How does a helical binder grip a surface where greasy side chains, charged groups and the polar backbone of a strand lie side by side? That is the problem posed by this site on an antibiotic biosynthesis monooxygenase family protein from Brevundimonas. The structures and outcomes here come from computation, so they are plausible predictions that no experiment has checked.

The target: MGRQVGSRRLGGYILNEGKLSIRLRRSLFRLRAERAAMYGLITRLTAASGRRNELALMLLDPAANRRGCHHYVVALGTDGPDSLWVTEIWISEEAHRAWVAEIRDSEVLKPALALIATWGDTIITRPLAGIGL

The starting 94-residue minibinder: NRTLFRNLRLARREYRKVRRLGARVEYHDIDELYFQIQVFKNSLEEAKEADKRSGPGDPGYVSERDVRRMERLLRMFQRLHRRAERLRAARAAQ

Here is the predicted structure of the unmutated complex.
């Protein structure tokens, strides 16, 4: 017989279940941090004048084949008509590095690079968790 | 050409950062330098193409002397990028 889930009513164990739930959540965060730190990037791009939507579509081309990317969002910036923000979460820095190496030797994103007027700073993050991911 | 000079400034800034880091360079520094170089290179090629249809005194014209200077800088940035890749790979092999 495995676990005794049915012998504990969730509402009747608010204090103990709260502490257990906190321990479980802490354990899940620790396991992510210990095994493989996720790798986040936030980049502002300025598209060539009037070509922001075209650039966004090229960045989202499935042929880019972003193996190991959890989250890739291209957002229209509100700070200018050609502004784009790209938010990425990868399973690891190594996965992102491998993808960059592959794409550098590929023609898939070369047209997108040609539409980037300015590459803004990239902010590197270490994502811990997200809701909706 | 404001875009070209901005992109040169951004690539040079990243170049100086990577040079300063030396053996402590991380992959994200190398990647940022790579992409800044490509965007600068593309804007230089666009400026050279546009110069064919303009002349000195036109807004955004880039002189041949400035183009040659920027091409030398581009090669310098590319050499540092390759060196940074080798330094990081050597550290990872330890």

The binder's second helix supplies most of the interface, with help from the first and third. Each mutant is made from, and compared with, the best design so far, our baseline. Residues belong to the binder unless identified as the target's.

Y34, on helix 2, rests against target R104. What does Y34→W do to complex formation?

Prediction: Complex formation is strongly favoured, and this mutant becomes the baseline. W34 keeps target R104 and also reaches target L113, while R6 gains a hydrogen bond to target T118. The larger ring probably covers more nonpolar surface, including the arginine's hydrocarbon stem.

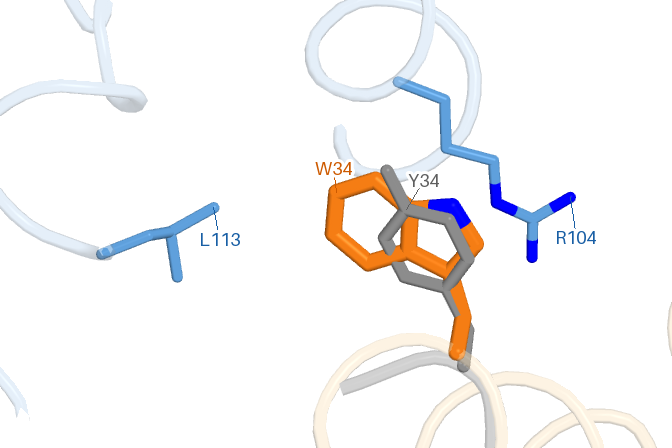
Y34→W beside target R104 and L113, with the old side chain gray, the new one orange and target residues blue. Here and below, any dashes link polar atoms that lie close in one sampled model; the text follows the consensus of the predictions, so the two can differ.

N7 hydrogen-bonds to the backbone of target A117, and E32 bonds to target W119 and T122, close to the target's acidic D121. Do N7→S and E32→S make a weaker binder?

Prediction: Not weaker, just about equivalent, so the baseline stays. S7 only grazes target A117, S32 has no lasting partner, and R6 loses its bond. Relief from charge repulsion may offset the lost hydrogen bonds.

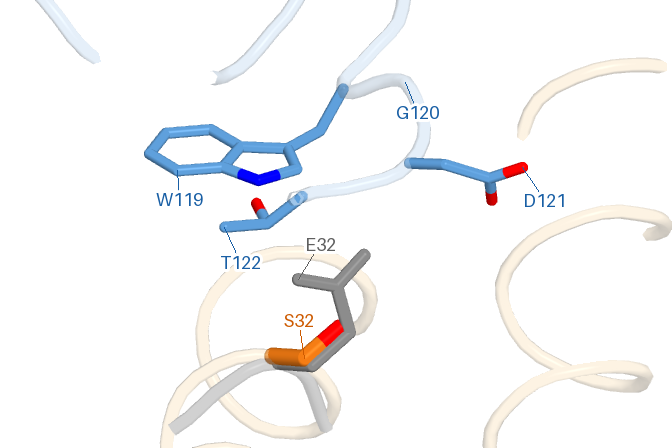
E32→S beside target W119, G120, D121 and T122.

On helix 2, Y27 lies against target R97 and hydrogen-bonds to it, while D31 touches target V100. Is the binder improved by Y27→L with D31→E?

Prediction: It appears not; modelled binding worsens greatly. The binder finds no reliable placement, so contacts cannot explain the loss, and neither mutation can be singled out.

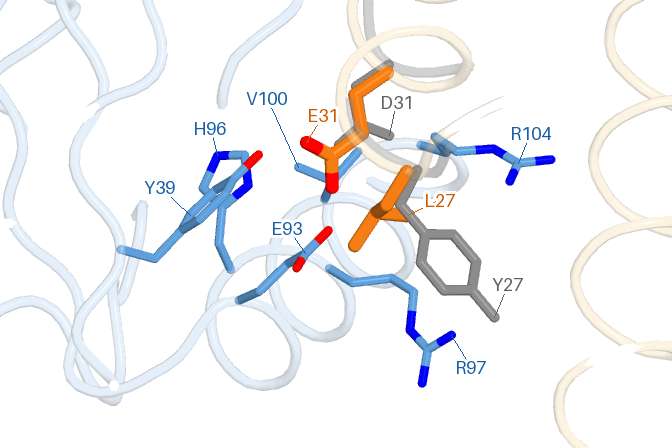
Y27→L and D31→E near target E93, H96, R97 and V100.

I30 only brushes target R104, and D31 sits against target V100. How does the complex fare with I30→L and D31→H?

Prediction: Complex formation is essentially unaffected, and neither mutation is kept. L30 makes no stable contact, and H31 leans on target H96. Y27 reaches target Y39 and R88 pairs with target E93, but W34 leaves target L113 and E14 nears the like charge of target D121. Gains and losses may cancel.

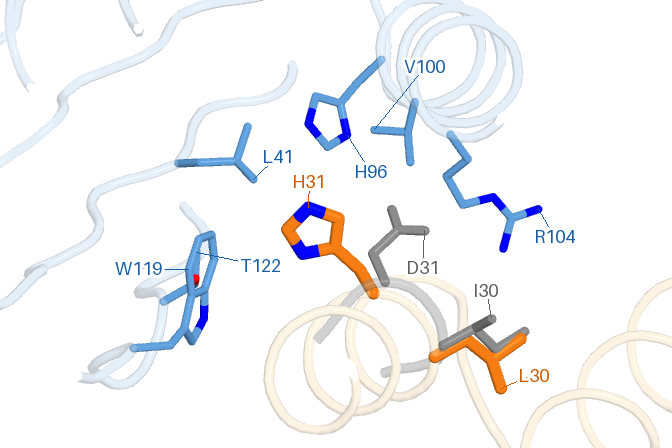
D31→H and I30→L near target H96, V100 and R104.

E32 hydrogen-bonds to target W119 and T122, with its negative charge near target D121. Does E32→Q weaken binding?

Prediction: Not weaker; stronger, in fact, and Q32 joins the baseline. It bonds to target T122 and the backbone of target G120. The amide plausibly removes repulsion while preserving the reach that serine lacks.

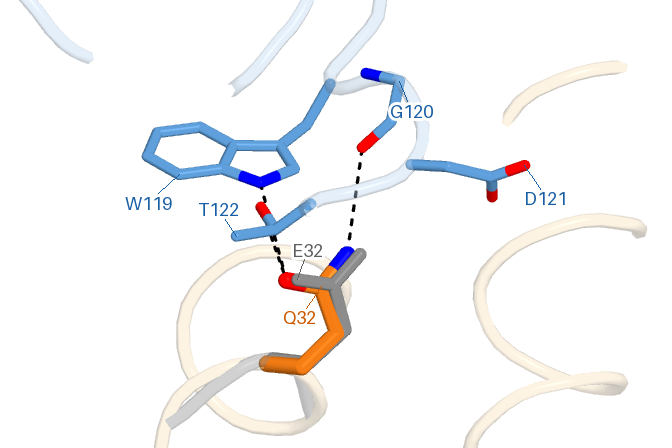
E32→Q beside target W119, G120, D121 and T122.

Y27 rests on target R97, whereas Y15 on helix 1 and D66 on helix 3 have no regular target partner. Do Y15→F, Y27→H and D66→T improve the binder?

Prediction: It appears not; little changes, and the baseline stands. H27 both touches and hydrogen-bonds to target R97, and H81 meets target R104. A smaller polar ring seems able to do tyrosine's job.

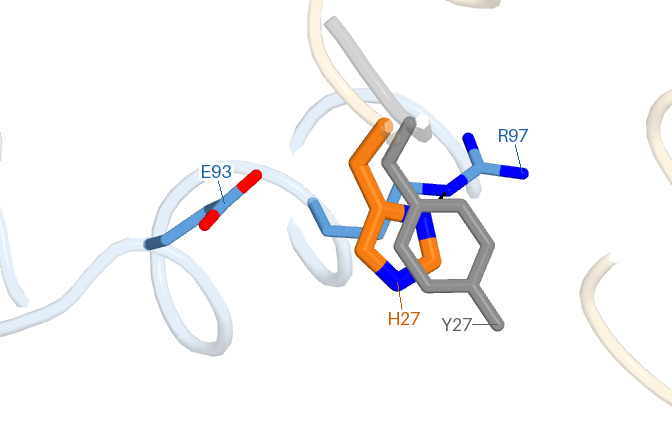
Y27→H beside target E93 and R97.

N7 bonds to the backbone of target A117, Q32 bonds to target G120 and T122, and F35 nestles against target L113 and W119. What follows from N7→D, Q32→Y and F35→I?

Prediction: Complex formation is strongly disfavoured, with no dependable bound arrangement. Disturbing backbone bonds and aromatic packing together may be too much, though each mutation's share is unknown.

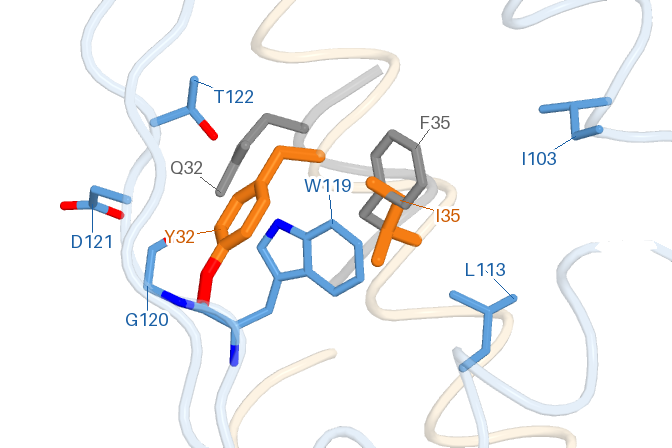
F35→I and Q32→Y near target L113, W119, G120 and T122.

R13 on helix 1 forms a salt bridge with target D121, as E85 on helix 3 does with target R104. Is binding weaker after R13→T and E85→N?

Prediction: No, it is roughly equivalent, and we keep the baseline. Both bridges vanish, N85 only skims target R104, and T3 leaves target A117. Such bridges may earn little because water competes well for their charges.

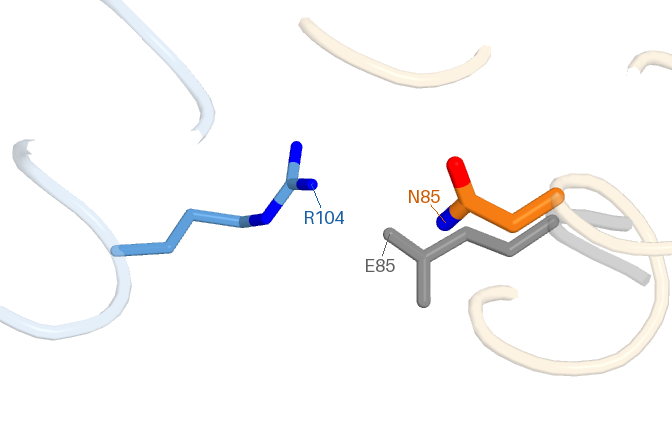
E85→N beside target R104.

R24, in a loop, has no settled target contact; E46 on helix 2 grazes target A114, and H81 on helix 3 grazes target R104. Is the binder improved by R24→N, E46→Q and H81→P?

Prediction: It appears so, and all three enter the baseline. Q46 hydrogen-bonds to the backbone of target A114, while N24 stays unengaged and P81 remains marginal. The new bond may help, but it is not tested alone, and the contacts do not explain why proline, usually disruptive in a helix, is accepted.

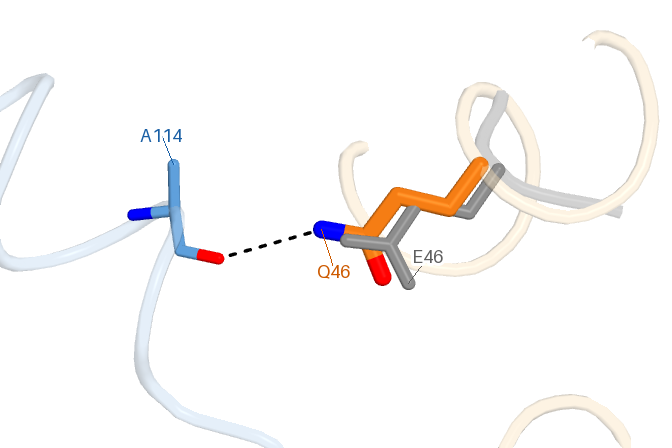
E46→Q beside target A114.

R6 bonds to target T118, H28 touches target I124, and V39 fits against target I116 and W119. How do R6→H, H28→V and V39→F affect complex formation?

Prediction: It is heavily disfavoured, and no trustworthy binding geometry emerges. Phenylalanine might crowd the space that valine fills, but either of the other mutations could be responsible.

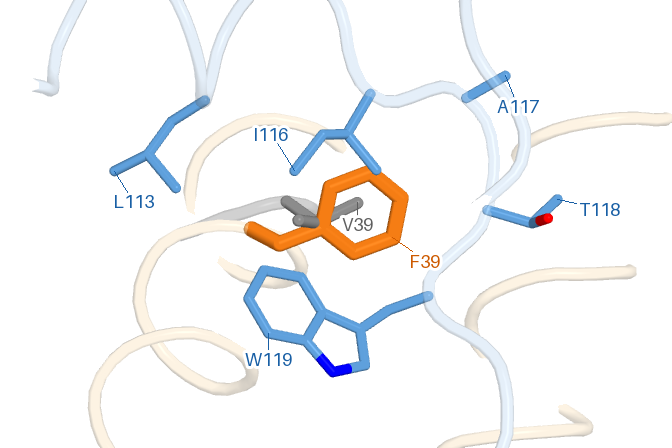
V39→F near target L113, I116, T118 and W119.

Q36, on helix 2, lies against target W119 and hydrogen-bonds to its backbone. Does Q36→Y make a weaker binder?

Prediction: Yes, a much weaker one. Y36 retains both contacts, but the binder shifts. Helix 2 picks up contacts with target E93, T122 and R104, while R6, N7 and R13 lose their polar links to the target strand. Accommodating the bulky ring apparently pulls helix 1 out of position.

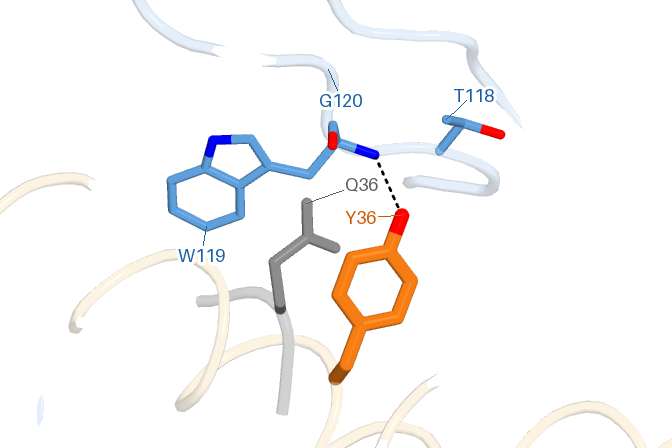
Q36→Y beside target T118, W119 and G120.

Q46 hydrogen-bonds to the backbone of target A114. Is Q46→R an improvement?

Prediction: It appears not; binding is about the same, and Q46 stays. R46 makes the same backbone bond, although R6 loses its bond to target T118. Either long hydrogen-bond donor seems to serve here.

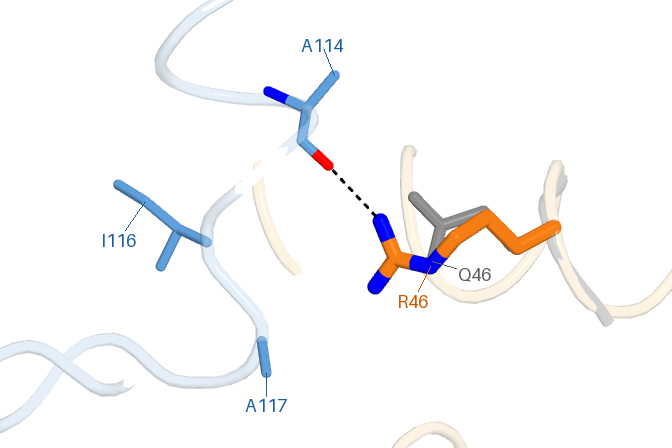
Q46→R beside target A114, I116 and A117.

V39, on helix 2, contacts target I116 and W119. What does V39→A mean for the complex?

Prediction: Its formation is disfavoured. A39 touches target T118 instead, Q38 leaves target L113, and Q46 loses its backbone bond. New links from D31 to target R104 and from N42 to the backbone of target I116 do not compensate. A methyl group is probably too small for this hydrophobic patch.

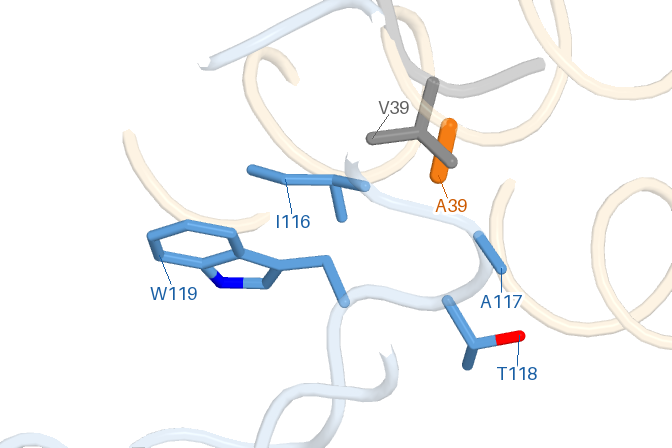
V39→A beside target I116, A117, T118 and W119.

R6 bonds to target T118, Q32 bonds to target G120 and T122, and E85 pairs with target R104. Do R6→K, Q32→K and E85→A weaken binding?

Prediction: Yes, severely. K6 and K32 merely lean on target T118 and W119 respectively, A85 disengages, and Q36 loses its hold on target W119, although D31 pairs with target R104. Lost hydrogen bonds along the strand are a likely cause, with no single mutation isolated.

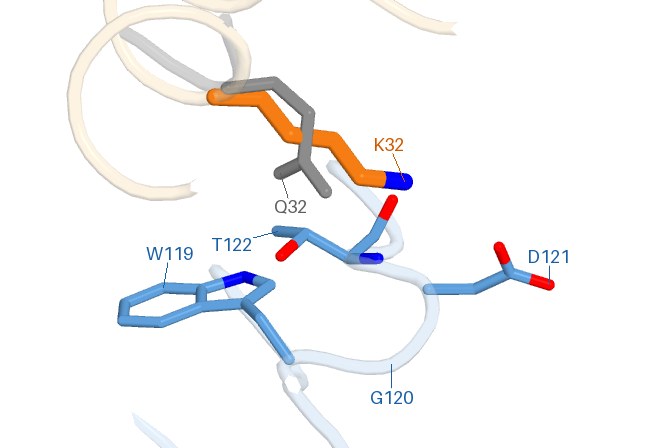
Q32→K beside target W119, G120, D121 and T122.

D31 touches target V100, Q46 bonds to target A114, and E85 bridges to target R104. Is the binder better with D31→S, Q46→N and E85→Q?

Prediction: It appears not; binding worsens. S31 only skims the target helix and N46 loses the backbone bond, while Q85 still hydrogen-bonds to target R104. Since an earlier mutant tolerates losing the E85 bridge, the shortened side chains at 31 and 46 are the likelier causes.

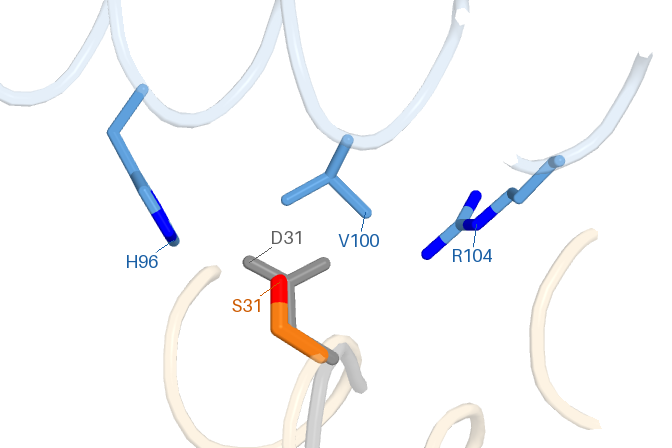
D31→S beside target H96, V100 and R104.

W34 lies across target R104 and L113. How does complex formation respond to W34→Q?

Prediction: It is strongly disfavoured. Q34 touches and hydrogen-bonds to target R104 but misses target L113. F35 gains target V100, while Q36 lets go of target W119. A hydrogen bond seems a poor substitute for a broad ring, which may also steady the neighbouring contacts.

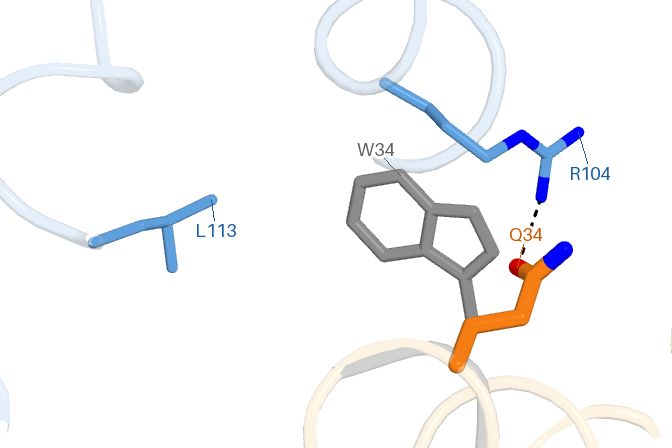
W34→Q beside target R104 and L113.

R13 makes a salt bridge with target D121. Is the R13→Q mutant a weaker binder?

Prediction: Not weaker, just comparable, so the baseline is unchanged. Q13 has no lasting partner, Q36 loses its packing against target W119, and D31 pairs with target R104. Again the R13 bridge looks dispensable.

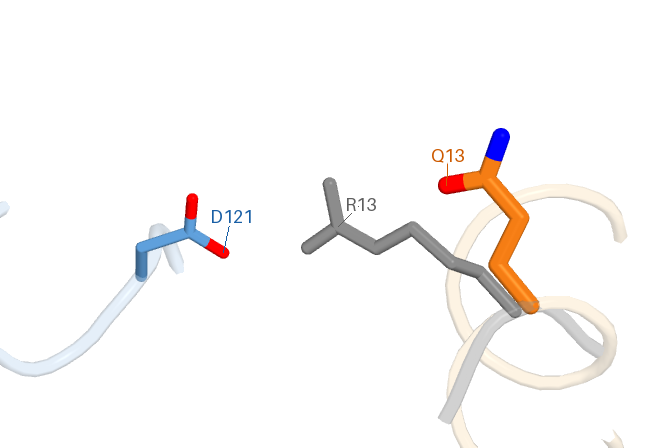
R13→Q beside target D121.

E14 on helix 1 sits near the like charge of target D121, and D29 on helix 2 has no consistent target contact. Do E14→T and D29→Q improve the binder?

Prediction: It appears so, and both pass into the baseline. Neither new residue steadily touches the target. Q32 trades its bonds to target G120 and T122 for one to target D121, and R6 now rests on target T118 without a hydrogen bond. Less repulsion is a reasonable explanation, though the two mutations are not separated.

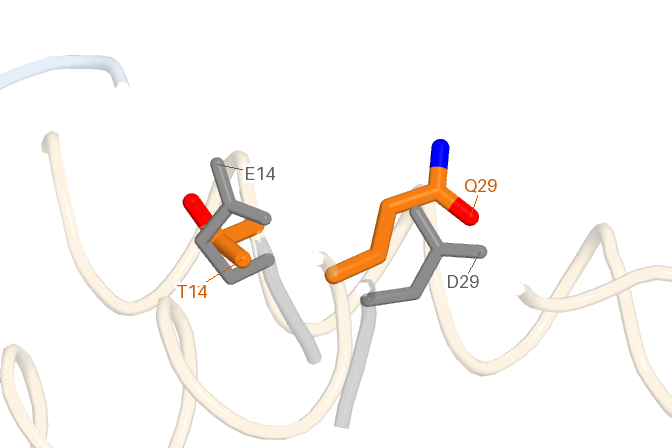
E14→T and D29→Q, with no target residue close enough to be drawn.

D31 contacts target V100, and F35 contacts target L113 and W119. What happens to complex formation with D31→L and F35→V?

Prediction: It is disfavoured. L31 still meets target V100, but V35 keeps only target W119. Losing the ring's reach to target L113 is a plausible cause, though the leucine may contribute.

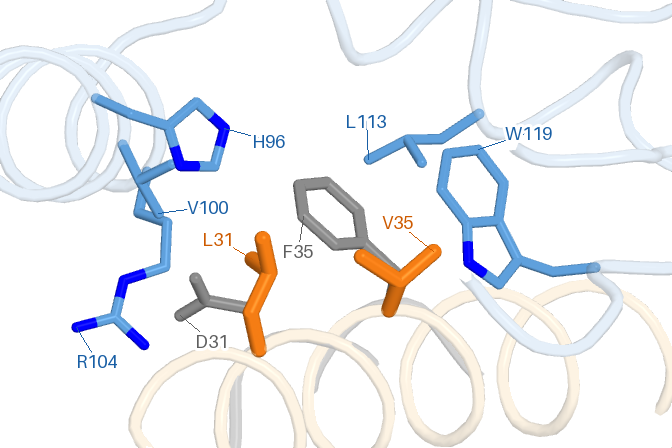
F35→V and D31→L near target V100, L113 and W119.

The best design overall carries E14→T, R24→N, D29→Q, E32→Q, Y34→W, E46→Q and H81→P. It is predicted to bind far better than the starting design, with a confidently modelled interface.

Its sequence: NRTLFRNLRLARRTYRKVRRLGANVEYHQIDQLWFQIQVFKNSLEQAKEADKRSGPGDPGYVSERDVRRMERLLRMFQRLPRRAERLRAARAAQ

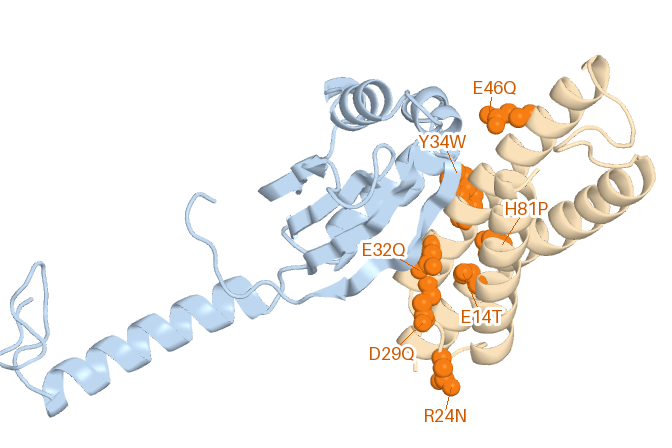
The final complex, with the target pale blue, the binder pale orange and side chains that differ from the start as orange spheres.

So what does this target want? The predictions favour a hydrophobic core on helix 2: tryptophan at 34 against target R104, valine at 39 against target I116 and, on less direct evidence, phenylalanine at 35 across target L113 and W119. Y27, H28 and D31 extend that surface over target R97, I124 and V100, and histidine appears acceptable at 27 or 31.

Around the core, they favour neutral amides. Q32 bonds to target D121, while N7, Q36 and N42 hold the target backbone at A117, W119 and L113. A long donor seems to suit position 46, whereas the salt bridges from 13 and 85 appear optional. The predictions argue against acidic side chains near target D121, a bulky ring at 36, and smaller side chains at 34, 39 and probably 35.